# Substitutions in an antibody Fv against SdhE

The target is the FAD assembly factor SdhE from Candidatus Endolissoclinum faulkneri.

Target sequence: MTKALEARKKQLRYRSTHTGSKDTELILGQFANKHLESLGESDLDKYEHLLNIEHNLLYRLITNKKIPDKELDTSVLQMLRMLTLNCIK

Starting Fv, numbered sequentially along its heavy (H:) and light (L:) chains: VH: EVQLVESGGGLVQPGRSLTLSCGASGFTVSDYIMHWVRQAPGKGLEWVSGISGGDGSTGYADSVKGRFIISRDNAKNSLYLHMRSLTAEDTALYYCAKVDDDDDDDDQDLYYWGQGTLVTVSS VL: QSVLTQPPSVSAAPGQKVAISCSGSTSFIFIFIFSWYQQFPGTAPKLLLYDNNKRPSGIPDRFSGSKSGTSATLGITGLQTGDEAVYFCSTYYVYPIIALFGGGTKLTVL

Predicted starting complex, target first:
Amino acid sequence: MTKALEARKKQLRYRSTHTGSKDTELILGQFANKHLESLGESDLDKYEHLLNIEHNLLYRLITNKKIPDKELDTSVLQMLRMLTLNCIK
Amino acid sequence: EVQLVESGGGLVQPGRSLTLSCGASGFTVSDYIMHWVRQAPGKGLEWVSGISGGDGSTGYADSVKGRFIISRDNAKNSLYLHMRSLTAEDTALYYCAKVDDDDDDDDQDLYYWGQGTLVTVSS
Amino acid sequence: QSVLTQPPSVSAAPGQKVAISCSGSTSFIFIFIFSWYQQFPGTAPKLLLYDNNKRPSGIPDRFSGSKSGTSATLGITGLQTGDEAVYFCSTYYVYPIIALFGGGTKLTVL
Repeated sequence: MTKALEARKKQLRYRSTHTGSKDTELILGQFANKHLESLGESDLDKYEHLLNIEHNLLYRLITNKKIPDKELDTSVLQMLRMLTLNCIK
Repeated sequence: EVQLVESGGGLVQPGRSLTLSCGASGFTVSDYIMHWVRQAPGKGLEWVSGISGGDGSTGYADSVKGRFIISRDNAKNSLYLHMRSLTAEDTALYYCAKVDDDDDDDDQDLYYWGQGTLVTVSS
Repeated sequence: QSVLTQPPSVSAAPGQKVAISCSGSTSFIFIFIFSWYQQFPGTAPKLLLYDNNKRPSGIPDRFSGSKSGTSATLGITGLQTGDEAVYFCSTYYVYPIIALFGGGTKLTVL
């Protein structure tokens, strides 16, 4: 794992806990703790893209209140949605 | 303007099948998230099934999964619940409900309800 | 085990206020967004509040909602005998589509 990759993950971890409302930060913080270290660069690109979208849209996507457009319906978004819903069976 | 009218309820024997219909007016069924919610006599509300607008993705409560199928017919502007392998535990008043998304396309709240159709499963 | 838990009944006198609680199980859902429904005997449920605290058109402001962590509260002030009904909390999601209801709370106005 390169120094650049480690620095990127550290930055994304910080952003996960400092980017929005309390609900958003709880979901993103749990995602970062559970998955961030195991993500490859392609999945990190997808996650960073989600963190860059408009905050209200991100909130609605990760709390399962909005069906994503195809461009946002990625494996990373599905992991985030699973954190919200993994106990609904 | 929006109206939902359920029909097809009745008395059925255990193990039999029944199809419920929900005729809709004032909107196009396939554009919106639609639900079936049931209420056993003297009991609370139990979500049964839902179908999304657009792609028609479906969801089912564990208690009906594998036995019930939700569907819609755009030509008749109607929602259906196909119920098989019925048991006494399926006895309930069945409501059809529509999510209101006037403020937002993905609004999940069940704003519009029909008056229900009664299903009684008894031998 | 129910995901949403409500007291079975509450009561208060006309003109008073009441709070109806709804507790979400943290074992099943990480984030809750609550709706509330009112149901009179022999009628369909009516949406009372959505997105935790928003009122649909036609719902008076004496009905209010709040959320604290995974719990929600429906507040009713200026109680009227016509408020006697069963009140349900609810939450749901679009992907996959699923909805959950609490067991309901019967409000008696004495």

All structures and binding effects here are predictions, not measurements, and may be mistaken.

## CDR-L1 and CDR-L3

The first step is L:I29->S, and predicted binding holds. In CDR-L1, the isoleucine only grazes target T84 and C87, and serine keeps a faint contact with C87. Nearby, L:F30 gains contact with target T84 and L:F32 with D23, while L:I31 loses I27. The large side chain seems to contribute little here. The starting design remains the current lead.

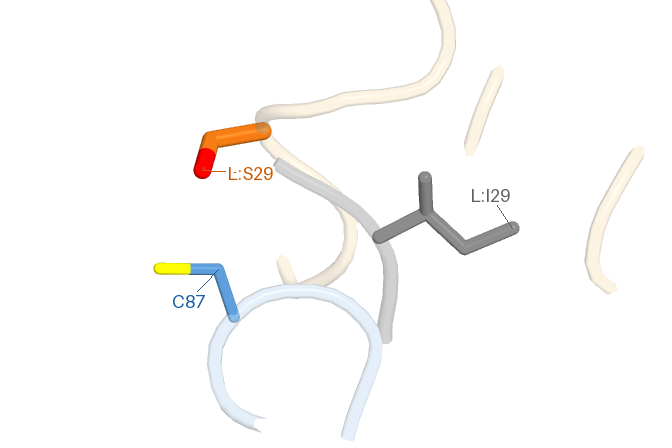
L:I29->S near target C87, with the old binder laid onto the new pose; in the close-ups, the old side chain is gray, the new one orange and target residues blue. Throughout, dashed lines are the polar contacts of just the one model drawn; the text follows the consensus of the predictions, so the two can differ.

The L:Y92->K variant, built from the current lead, is predicted to be the weaker binder. This CDR-L3 tyrosine makes a backbone hydrogen bond to target K65, whereas the lysine variant cannot be placed reliably. Losing the ring may unsettle the loop, and a positive charge is probably unwelcome beside a target lysine. The tyrosine stays.

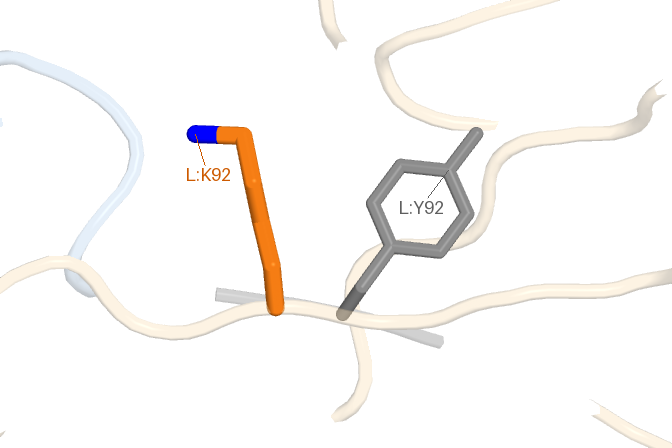
L:Y92->K, with no target residue close enough to be drawn.

If L:I31->L were made, binding would probably be little affected. The isoleucine, in CDR-L1, rests against target D23, L26 and I27, and leucine retains D23 and I27. Elsewhere, H:D107 meets target R60 and L:F30 meets T84. Either aliphatic shape appears to suit this helical surface, and the current lead is unchanged.

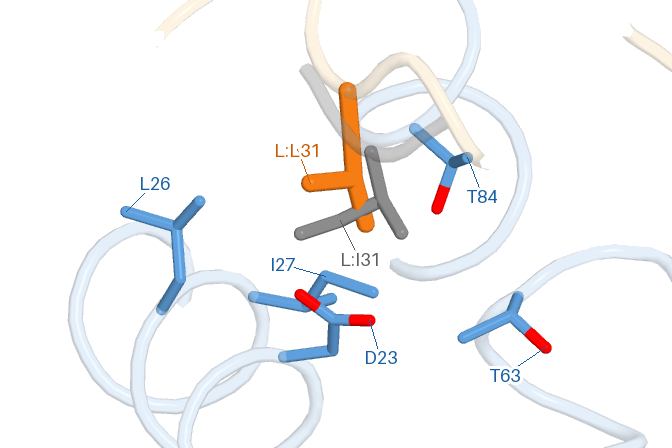
L:I31->L with target D23, L26, I27, T63 and T84.

## CDR-H3 and the light-chain loops

For H:D104->Q, the computed result is that binding stays level. The CDR-H3 aspartate only brushes target R60, and glutamine finds no lasting partner. This negative charge is apparently too peripheral to matter much. The substitution is not carried forward.

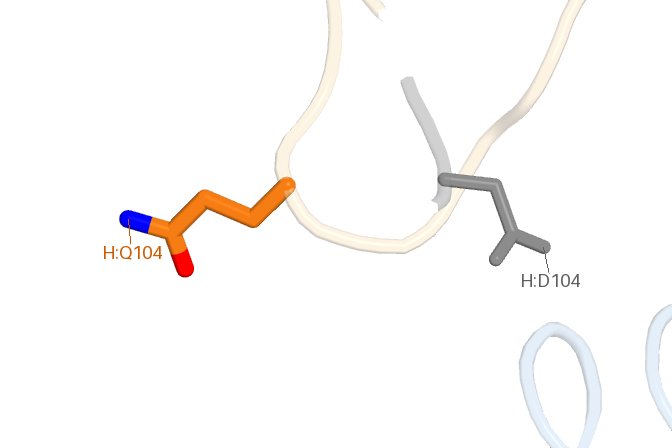
H:D104->Q, with the old binder laid onto the new pose and no target residue close enough to be drawn.

The next step builds L:I33->N from the current lead and gives a weaker predicted binder. In CDR-L1, the isoleucine lies against target K65, but with asparagine the binding arrangement becomes uncertain. Much of a lysine side chain is hydrocarbon, which a small polar amide may cover less well. The isoleucine is kept.

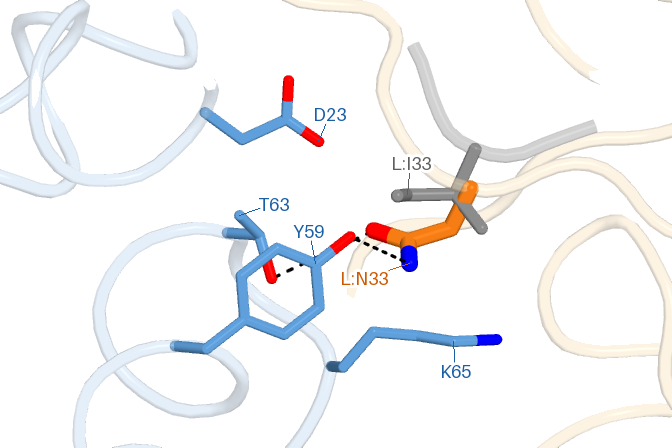
L:I33->N with target D23, Y59, T63 and K65.

Were L:Y93->H introduced, binding would probably be compromised. This CDR-L3 tyrosine contacts target N64, T84 and L85, bridging a loop and a helix. The histidine variant yields no dependable model of the complex. Its smaller, more polar ring may be a poor match for this partly nonpolar site, and the current lead stands.

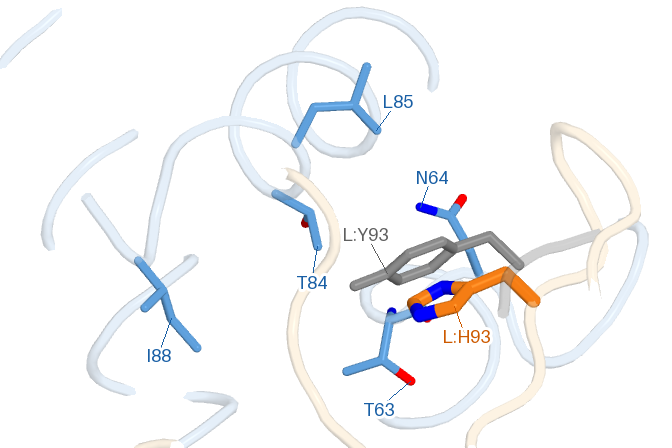
L:Y93->H with target T63, N64, T84, L85 and I88.

With L:P96->S, predicted binding worsens sharply. The CDR-L3 proline has only a glancing contact with target L85, yet the serine variant has no well-defined position on the target. So small a contact does not explain the loss. Proline restricts the backbone, so it may hold the preceding loop residues in their binding shape. It is retained.

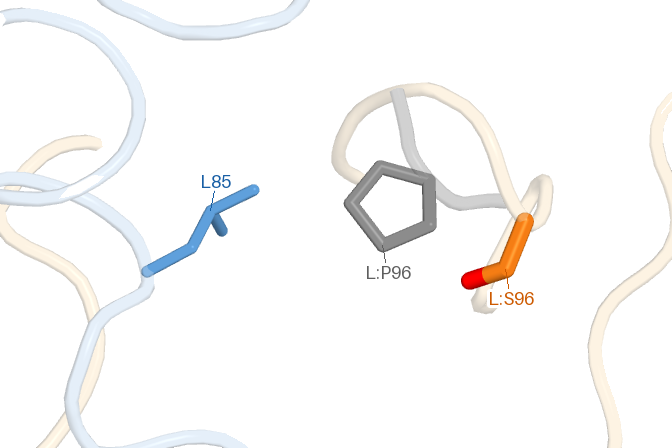
L:P96->S near target L85, with the variant laid onto the earlier design's pose.

## The side chains of CDR-L1

The L:F30->Y variant is modelled as neither stronger nor weaker than the current lead. Phenylalanine leans on target Q30, while tyrosine instead skims T84 and N86. The added hydroxyl brings no evident benefit, and the contact with Q30 seems dispensable. The variant is set aside.

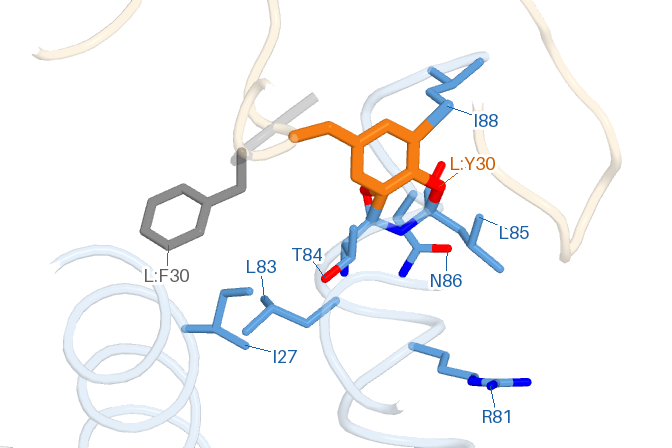
L:F30->Y with target I27, R81, L83, T84, L85, N86 and I88.

If L:F30->I were made instead, binding would again be expected to stay much the same. Isoleucine trades Q30 for target T84, touching it and forming a hydrogen bond between the two backbones. H:D107 also gains a salt bridge with target R60. These new contacts bring no net gain, and the two steps together suggest that L:F30 tolerates different bulky side chains. The current lead is unchanged.

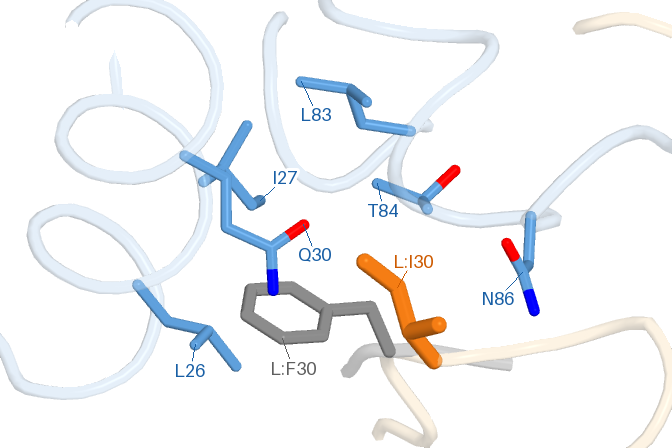
L:F30->I with target L26, I27, Q30, L83, T84 and N86.

For L:I33->M, the prediction is that binding worsens. Isoleucine sits against target K65, whereas the methionine variant cannot be positioned with confidence. Methionine is nonpolar, so hydrophobicity alone is apparently not enough. Since asparagine also fares worse, the site may need the compact, branched shape of isoleucine, which stays.

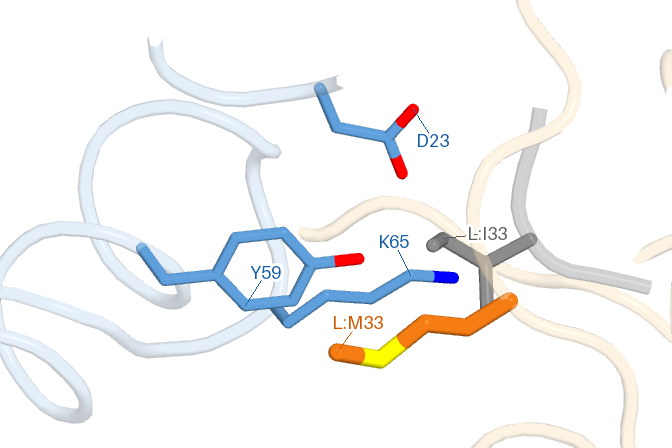
L:I33->M with target D23, Y59 and K65.

## The aromatic rings of the light chain

Built from the current lead, L:Y93->F is the stronger predicted binder. Phenylalanine keeps the tyrosine's contacts with target N64 and T84 and exchanges L85 for I88. The binder also shifts on the target: L:F30 reaches L83 and L:F32 settles against D23 and L26, while L:I31 loses I27 and L:V94 loses its close fit against N64.

Taken with the histidine result, this suggests that the site prefers a fully nonpolar ring, although some of the gain may come from the shift. This variant becomes the current lead.

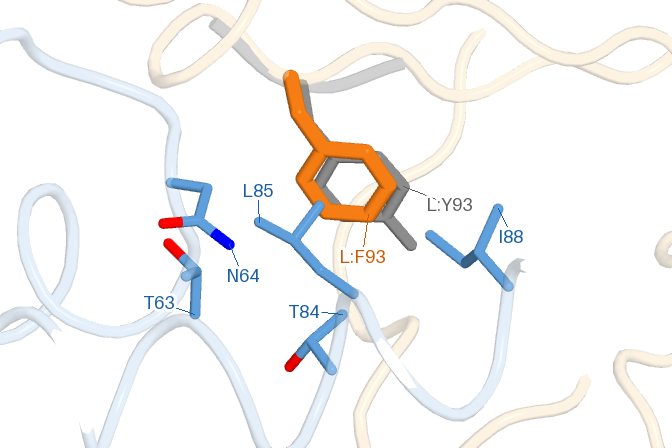
L:Y93->F with target T63, N64, T84, L85 and I88.

If L:F32->Y were added, binding would probably be severely compromised. In the current lead, this CDR-L1 ring nestles against target D23, L26 and I27, but the tyrosine variant has no reliable placement. The only difference is a hydroxyl, which may lack room or a hydrogen-bond partner in this partly hydrophobic patch. The phenylalanine is kept.

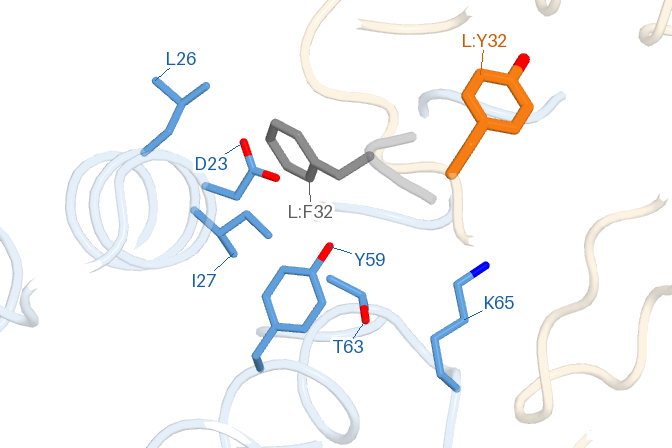
L:F32->Y with target D23, L26, I27, Y59, T63 and K65.

## CDR-H3 and the target's arginines

The next step is H:V99->T, and predicted binding improves. Neither valine nor threonine makes a persistent contact with the target, so the contacts do not explain the gain. Threonine has nearly the shape of valine but carries a hydroxyl, which might influence how CDR-H3 sits from its base. The substitution joins L:Y93->F in the current lead.

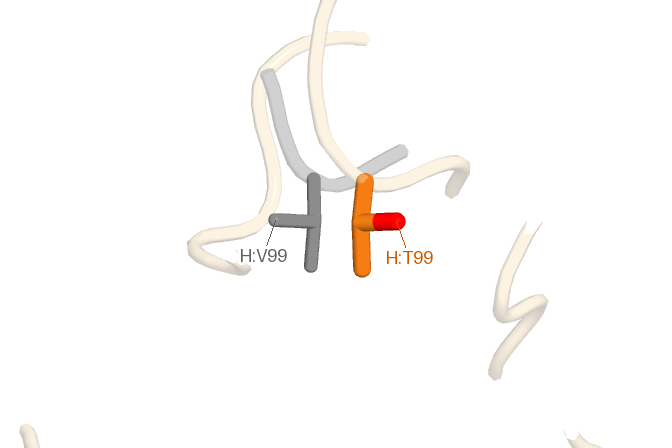
H:V99->T, with no target residue close enough to be drawn.

The L:D51->E variant is computed to bind about as well as the current lead. This CDR-L2 aspartate forms a salt bridge with target R60, while the longer glutamate holds no stable contact. The bridge therefore seems to add little, perhaps because water competes for both charges. The aspartate remains.

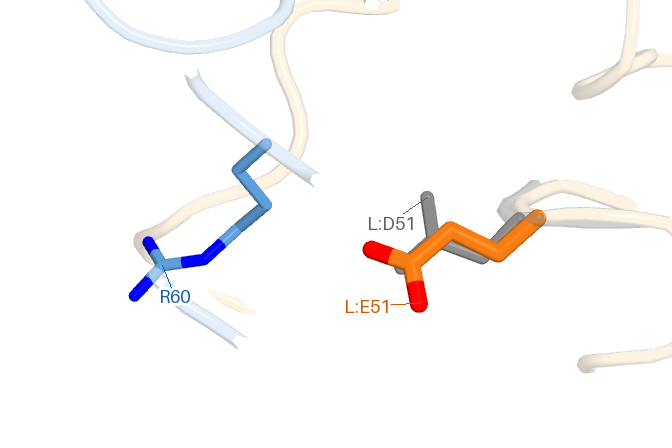
L:D51->E with target R60.

If L:Y95->E were made, binding would probably be improved. The CDR-L3 tyrosine rests against target R81 and makes a backbone hydrogen bond to N64. Glutamate preserves that bond, forms a salt bridge with R81 and adds contact with I67, while L:V94 regains its fit against N64. Pairing the arginine with an opposite charge plausibly serves better than laying a ring beside it. The substitution is carried forward.

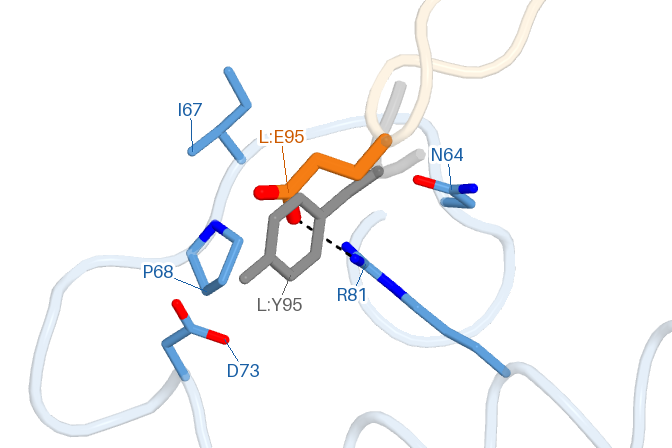
L:Y95->E with target N64, I67, P68, D73 and R81.

## The assembled interface

The best design overall is L:Y93->F + H:V99->T + L:Y95->E. It is predicted to bind far better than the starting Fv, and its interface is modelled with confidence.

Final sequence: VH: EVQLVESGGGLVQPGRSLTLSCGASGFTVSDYIMHWVRQAPGKGLEWVSGISGGDGSTGYADSVKGRFIISRDNAKNSLYLHMRSLTAEDTALYYCAKTDDDDDDDDQDLYYWGQGTLVTVSS VL: QSVLTQPPSVSAAPGQKVAISCSGSTSFIFIFIFSWYQQFPGTAPKLLLYDNNKRPSGIPDRFSGSKSGTSATLGITGLQTGDEAVYFCSTYFVEPIIALFGGGTKLTVL

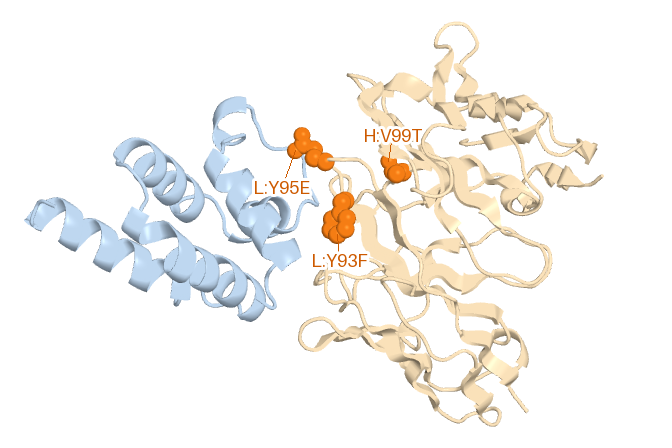
The whole final complex, with the target pale blue, the binder pale orange and the side chains that differ from the start as orange spheres.

The predictions favor an interface carried mainly by the light chain, with CDR-L3 along the target loop from N64 to I67. L:T91 and L:Y92 hydrogen-bond to target K65, and L:V94 lies along the loop, pairing its backbone with that of N64. The favored side chains are tyrosine at L:92, a nonpolar ring at L:93, an acid facing target R81 at L:95, and proline at L:96, probably for loop shape.

In CDR-L1, they favor phenylalanine at L:32, against target D23, L26, I27 and T84, and isoleucine at L:33, against Y59 and K65. Threonine is preferred to valine at H:99 despite making no steady contact. L:29, L:30, L:31, L:51 and H:104 tolerate the substitutions tried. Salt bridges from L:K67 to target D23 and from H:D106 to K66 also appear in the final model, but their importance is untested.

The predictions advise against lysine at L:92, histidine at L:93, and asparagine or methionine at L:33. Above all, they advise against adding a hydroxyl to the L:F32 ring or replacing L:P96 with serine.